Q: The target is a bacterial ChrR-like cupin domain-containing protein.

Target sequence: MKTIFQYFKLTAAIFLACSIHVNAQSGSGQLRITQQEIINTKSTGALAPGSSNLSAVQVIVIYGDPSKAGLYTILLKVAANTKIPAHLHPDDRVGTVVSGTWYFGYGDKFDESKLKKLPVGSVYSENPDQNHFAMTKKEPVIVEITGYGPSGVTYVNPSDDPATKNNKR

Starting minibinder: MSEKEIIKQALLMMLMEKLAEIMKRKAENFKKRKAIERRMARGEATDADRAEYAELKAQNGEDTQDMLEAIMMKFLVQNS

All structures and shifts in binding here are predictions, not measurements. How does the binder change M23H fare?

A: It scores below the starting design, our baseline. M23, in helix 1, rests against the target's T146, G147 and Y148, while the histidine mutant has no reliable pose. A polar ring probably suits this patch less than a greasy chain.

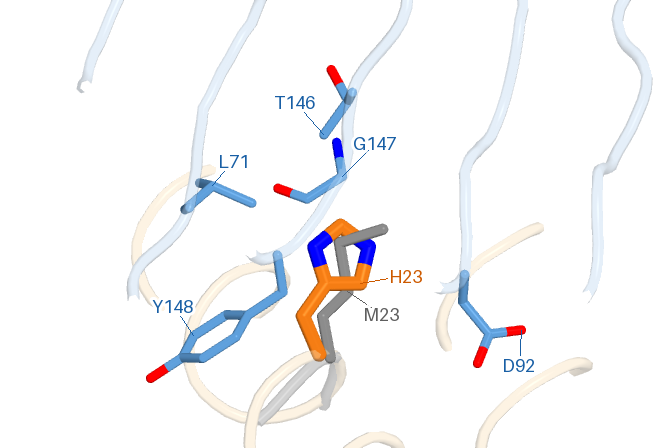
M23H near target L71, D92 and T146 to Y148, with the old side chain gray, the new one orange and target residues blue. Here and below, any dashes link polar atoms that lie close in one sampled model; some don't hold up in repeat predictions, and the text doesn't count them.

Q: What about M23S?

A: The calculation disfavors it and cannot place the binder with confidence. Small, polar serine presumably leaves bare the target surface that methionine covers.

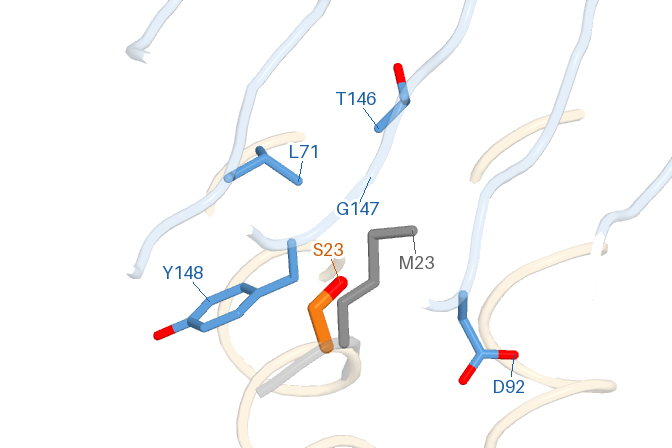
M23S near target L71, D92 and T146 to Y148.

Q: And A27S?

A: It scores level with the baseline and is not kept. Serine gives this helix 1 position a contact with target Y148 that alanine lacks, but the binder shifts and its I71 leaves target T146. Gain and loss may cancel.

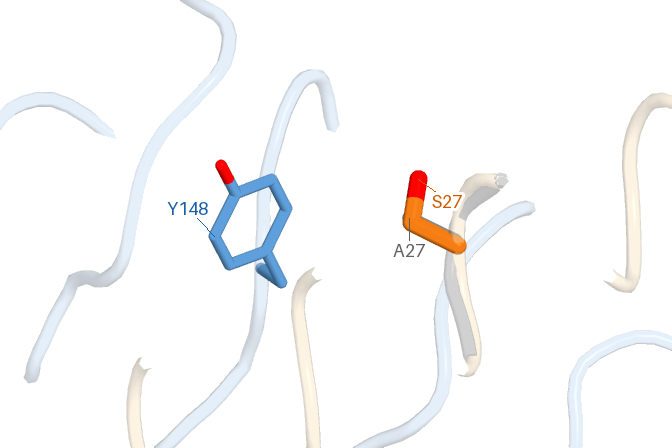
A27S beside target Y148.

Q: What does K74H do in helix 2?

A: By the model, this mutant is less likely to bind. K74 forms a salt bridge with target E144, and with histidine the pose is uncertain. Being shorter and mostly uncharged, histidine probably cannot sustain that pairing.

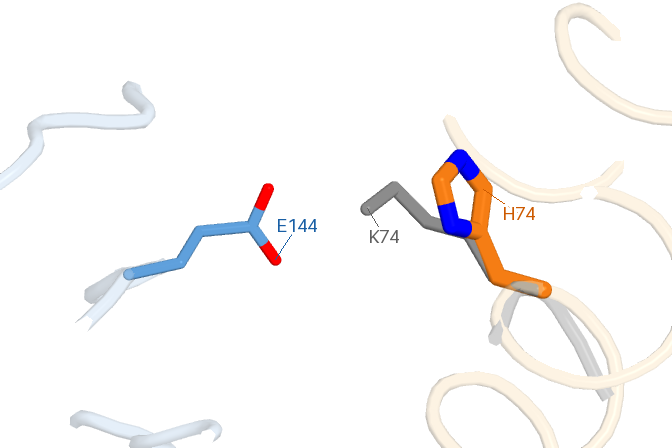
K74H beside target E144.

Q: How about K24Y in helix 1?

A: It scores below the baseline. Lysine lies against target Y148, whereas the mutant has no dependable placement. A flexible, positively charged chain may fit against that ring better than a second bulky ring does.

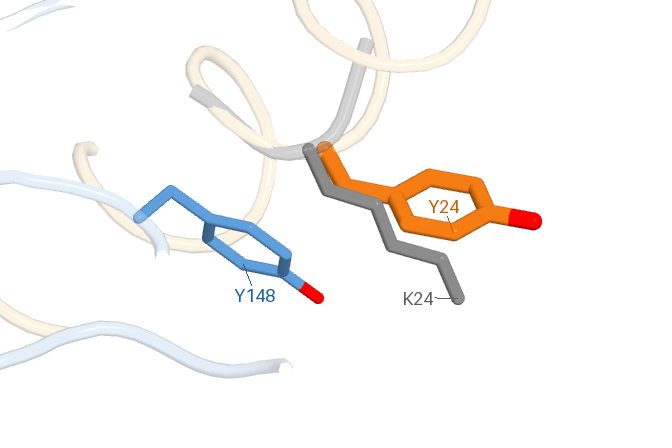
K24Y beside target Y148.

Q: And R33D, further along that helix?

A: It is disfavored. R33 has no lasting target contact and the mutant's pose is unresolved, so contacts do not explain this. One possibility is repulsion between the new aspartate and nearby target D129.

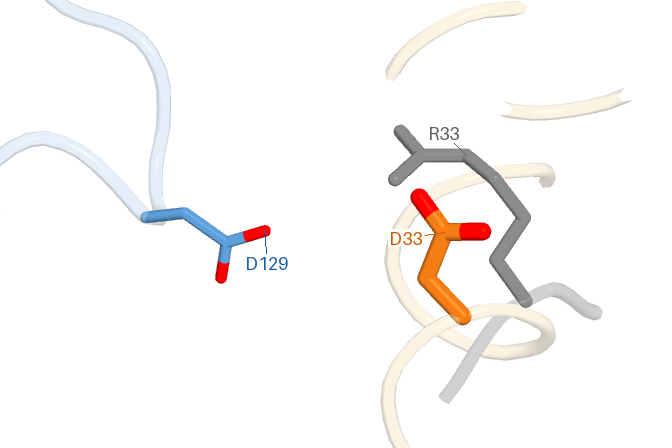
R33D with target D129.

Q: What happens with A20W?

A: The model makes binding less likely. A20, in helix 1, sits against target L71, and no convincing pose emerges with tryptophan. Where a methyl group already reaches the target, there may be no room for a double ring.

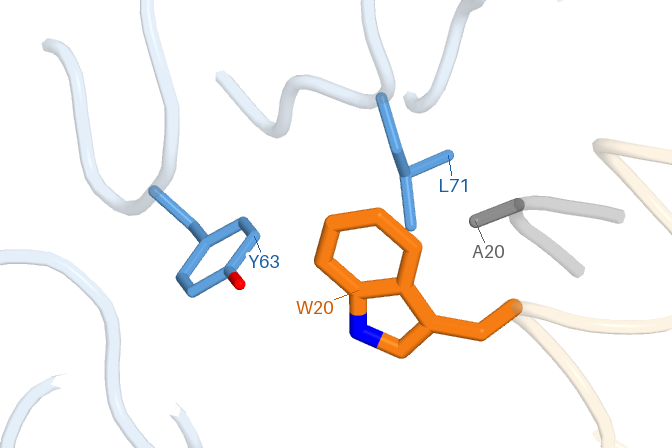
A20W near target Y63 and L71.

Q: How does M72Y compare?

A: It scores above the baseline and takes its place. Both side chains only graze target V123 from helix 2, so the contacts offer no clear reason. The binder does shift, perhaps into a better overall fit.

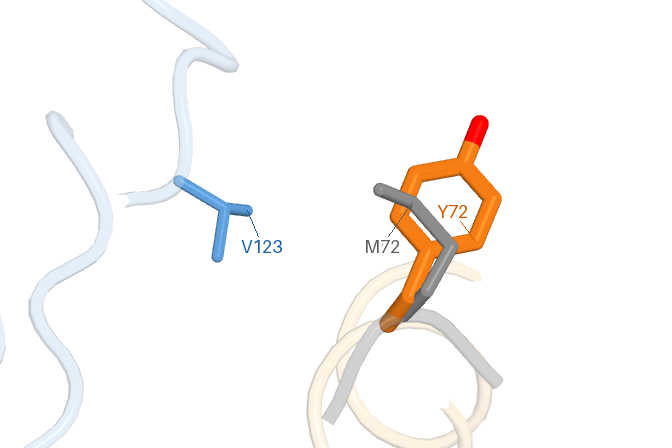
M72Y beside target V123.

Q: What about Q78N?

A: The calculation has no real preference, so Q78 stays. Its faint contact with target E144 disappears with the shorter asparagine, and the pose moves. That contact, near the end of helix 2, seems to contribute little.

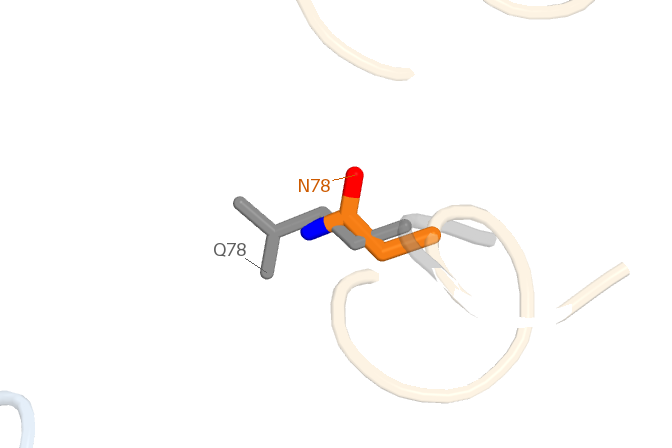
Q78N, with no target residue close enough to draw.

Q: And M23L?

A: This change is favored and joins Y72 in the baseline. Methionine at this stage touches target D92, T146, G147 and Y148, and leucine keeps all but Y148. As the binder resettles, its L68 trades target V94 for Y124, its L19 leaves target L71, and its I71 leaves target T146. Leucine is nonpolar, unlike histidine and serine, and less flexible than methionine, which may give a better fit despite the lost contacts.

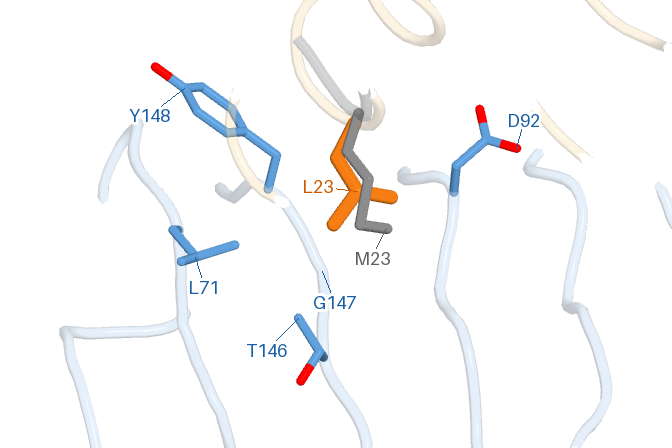
M23L near target L71, D92 and T146 to Y148.

Q: What does M16G do?

A: It scores far below the baseline. M16, in helix 1, nestles against target Y63 and L71, and the glycine mutant cannot be placed reliably. Glycine removes that hydrophobic side chain and tends to loosen helices, and either effect could contribute.

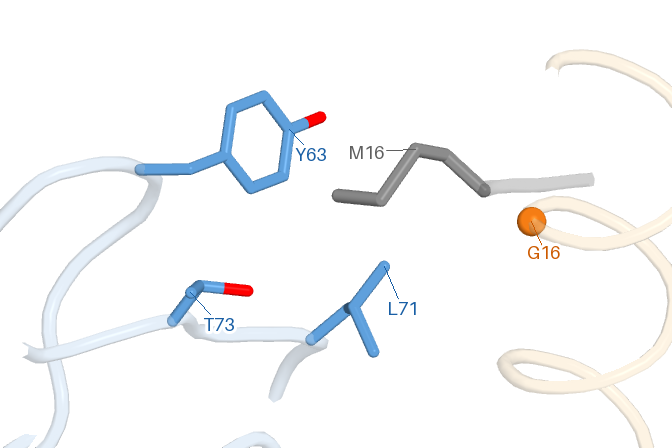
M16G near target Y63, L71 and T73.

Q: How does Y72R fare?

A: It is less likely to bind, by the model. In the current baseline, Y72 leans on target V123. Arginine holds no steady contact, the pose moves, and binder L68 loses target Y124. A charged group may be a poor neighbor for that valine.

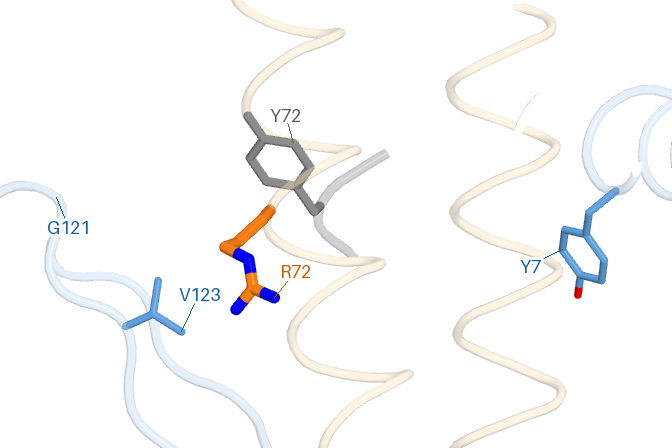
Y72R with target Y7, G121 and V123.

Q: And I71A, in the binder's helix 2?

A: It scores far above the baseline and is carried forward. Isoleucine touches target V94 and V123, while alanine keeps only V94. The binder repositions, its M67 gaining target R93 and its F75 gaining target V120. Plausibly, the branched isoleucine props the helix away from the target's strands, and alanine, which also suits helices well, lets it settle.

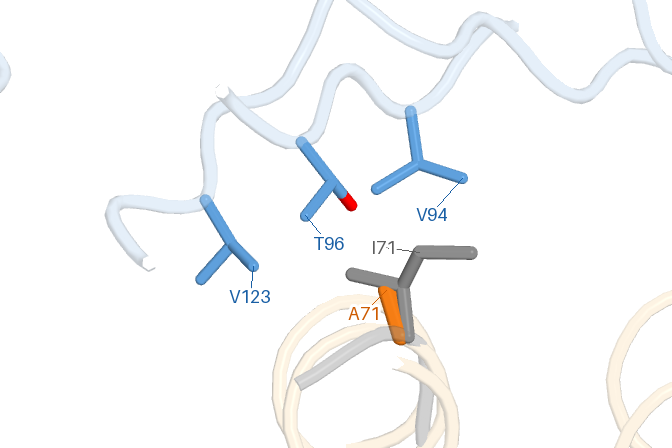
I71A near target V94, T96 and V123.

Q: What about M73S?

A: The mutant scores about the same and is set aside. Neither side chain at this helix 2 position steadily engages the target, which probably explains the indifference.

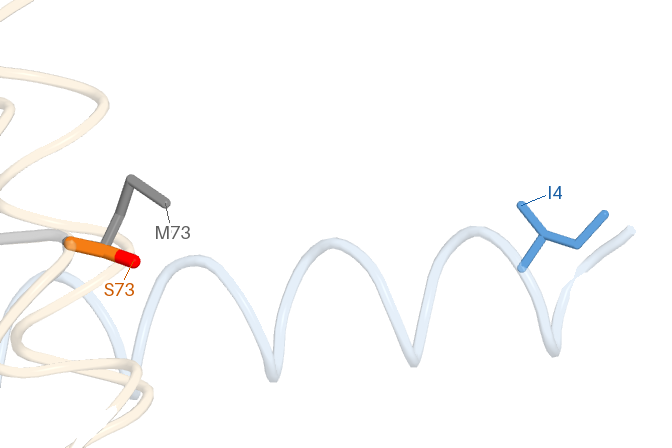
M73S with target I4.

Q: And I7V, early in helix 1?

A: Predicted binding is essentially unchanged, so I7 remains. Neither isoleucine nor the smaller valine makes a persistent target contact here.

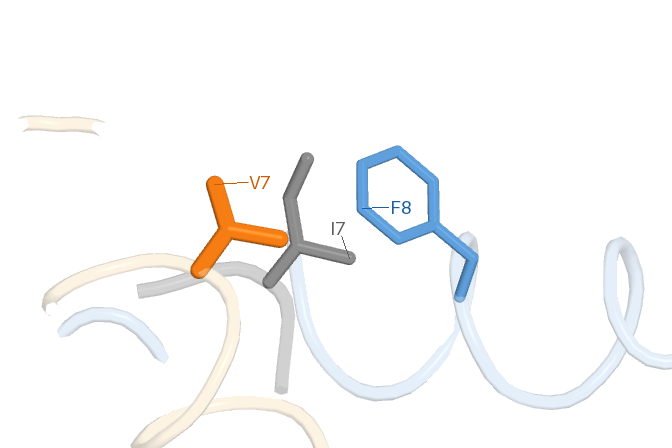
I7V with target F8.

Q: How does F75W compare?

A: It is neither favored nor disfavored, and F75 stays. Both aromatic side chains cover target T96, V120 and G121 from helix 2, so the larger one seems to add nothing useful.

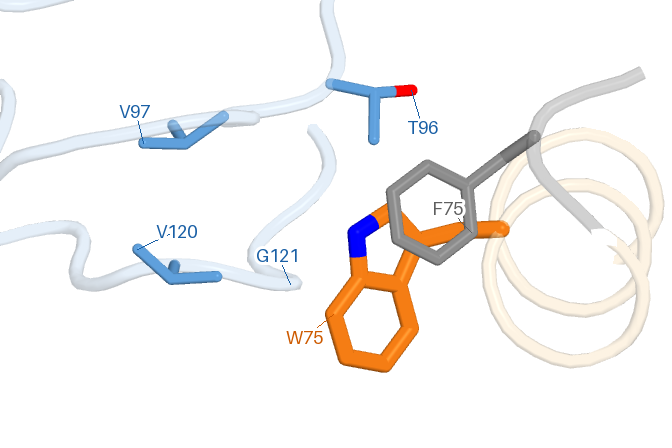
F75W near target T96, V97, V120 and G121.

Q: What happens with L23F?

A: It scores on a par with the baseline, which keeps leucine. Phenylalanine retains target D92, T146 and G147 and also reaches L71, R93 and Y148. The site apparently accepts a larger nonpolar group, but wider contact brings no predicted gain.

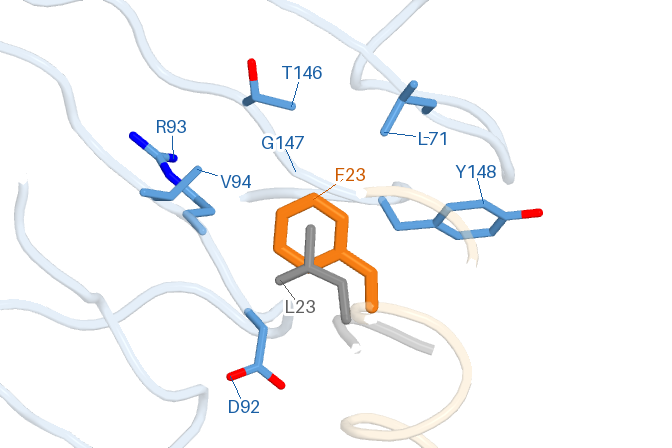
L23F near target L71, D92 to V94 and T146 to Y148.

Q: And Y72N?

A: By the model it is about as likely to bind, so Y72 is retained. With A71 in place, tyrosine only brushes target G121 and V123, while asparagine rests against V123. An aromatic ring thus seems unnecessary in this setting. Both are polar but uncharged, which may set them apart from methionine and arginine.

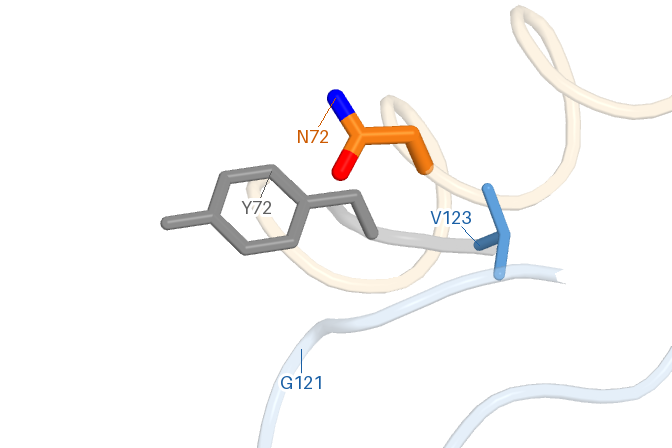
Y72N near target G121 and V123.

Q: Which design comes out best overall?

A: The one combining M23L, I71A and M72Y. It scores far above the start, and its interface is predicted with confidence.

Its sequence: MSEKEIIKQALLMMLMEKLAEILKRKAENFKKRKAIERRMARGEATDADRAEYAELKAQNGEDTQDMLEAAYMKFLVQNS

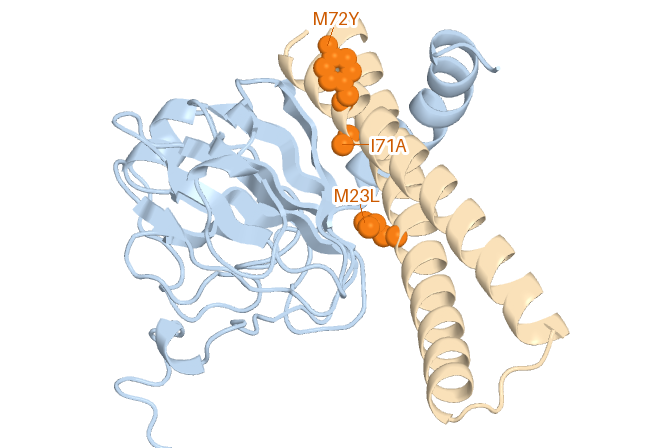
The final complex, with the target pale blue, the binder pale orange and the side chains changed by M23L, I71A and M72Y as orange spheres.

Q: What does this target want from a binder?

A: On helix 1, the predictions favor a substantial hydrophobic side chain at 16 and a small one at 20, both against target L71. Position 23 does best with leucine or phenylalanine beside target D92, T146 and G147, and lysine is preferred to tyrosine at 24, against target Y148. Binder K26 forms a salt bridge with target D92, and binder F30 covers target P128 and D129, though no mutant tests either.

On helix 2, the largest predicted gain comes from alanine at 71, over target V94. Around it, binder M67 and L68 lie on the target strands bearing R93, V94 and V123 to S125. The calculation also favors lysine at 74 for target E144, and accepts either phenylalanine or tryptophan at 75 and either tyrosine or asparagine at 72.

The predictions argue against glycine at binder position 16, bulk at 20 or 71, polar side chains at 23, aspartate at 33, arginine at 72 and giving up the salt bridge at 74. Overall, they seem to reward side chains that fit their site more than those that simply touch more of the target.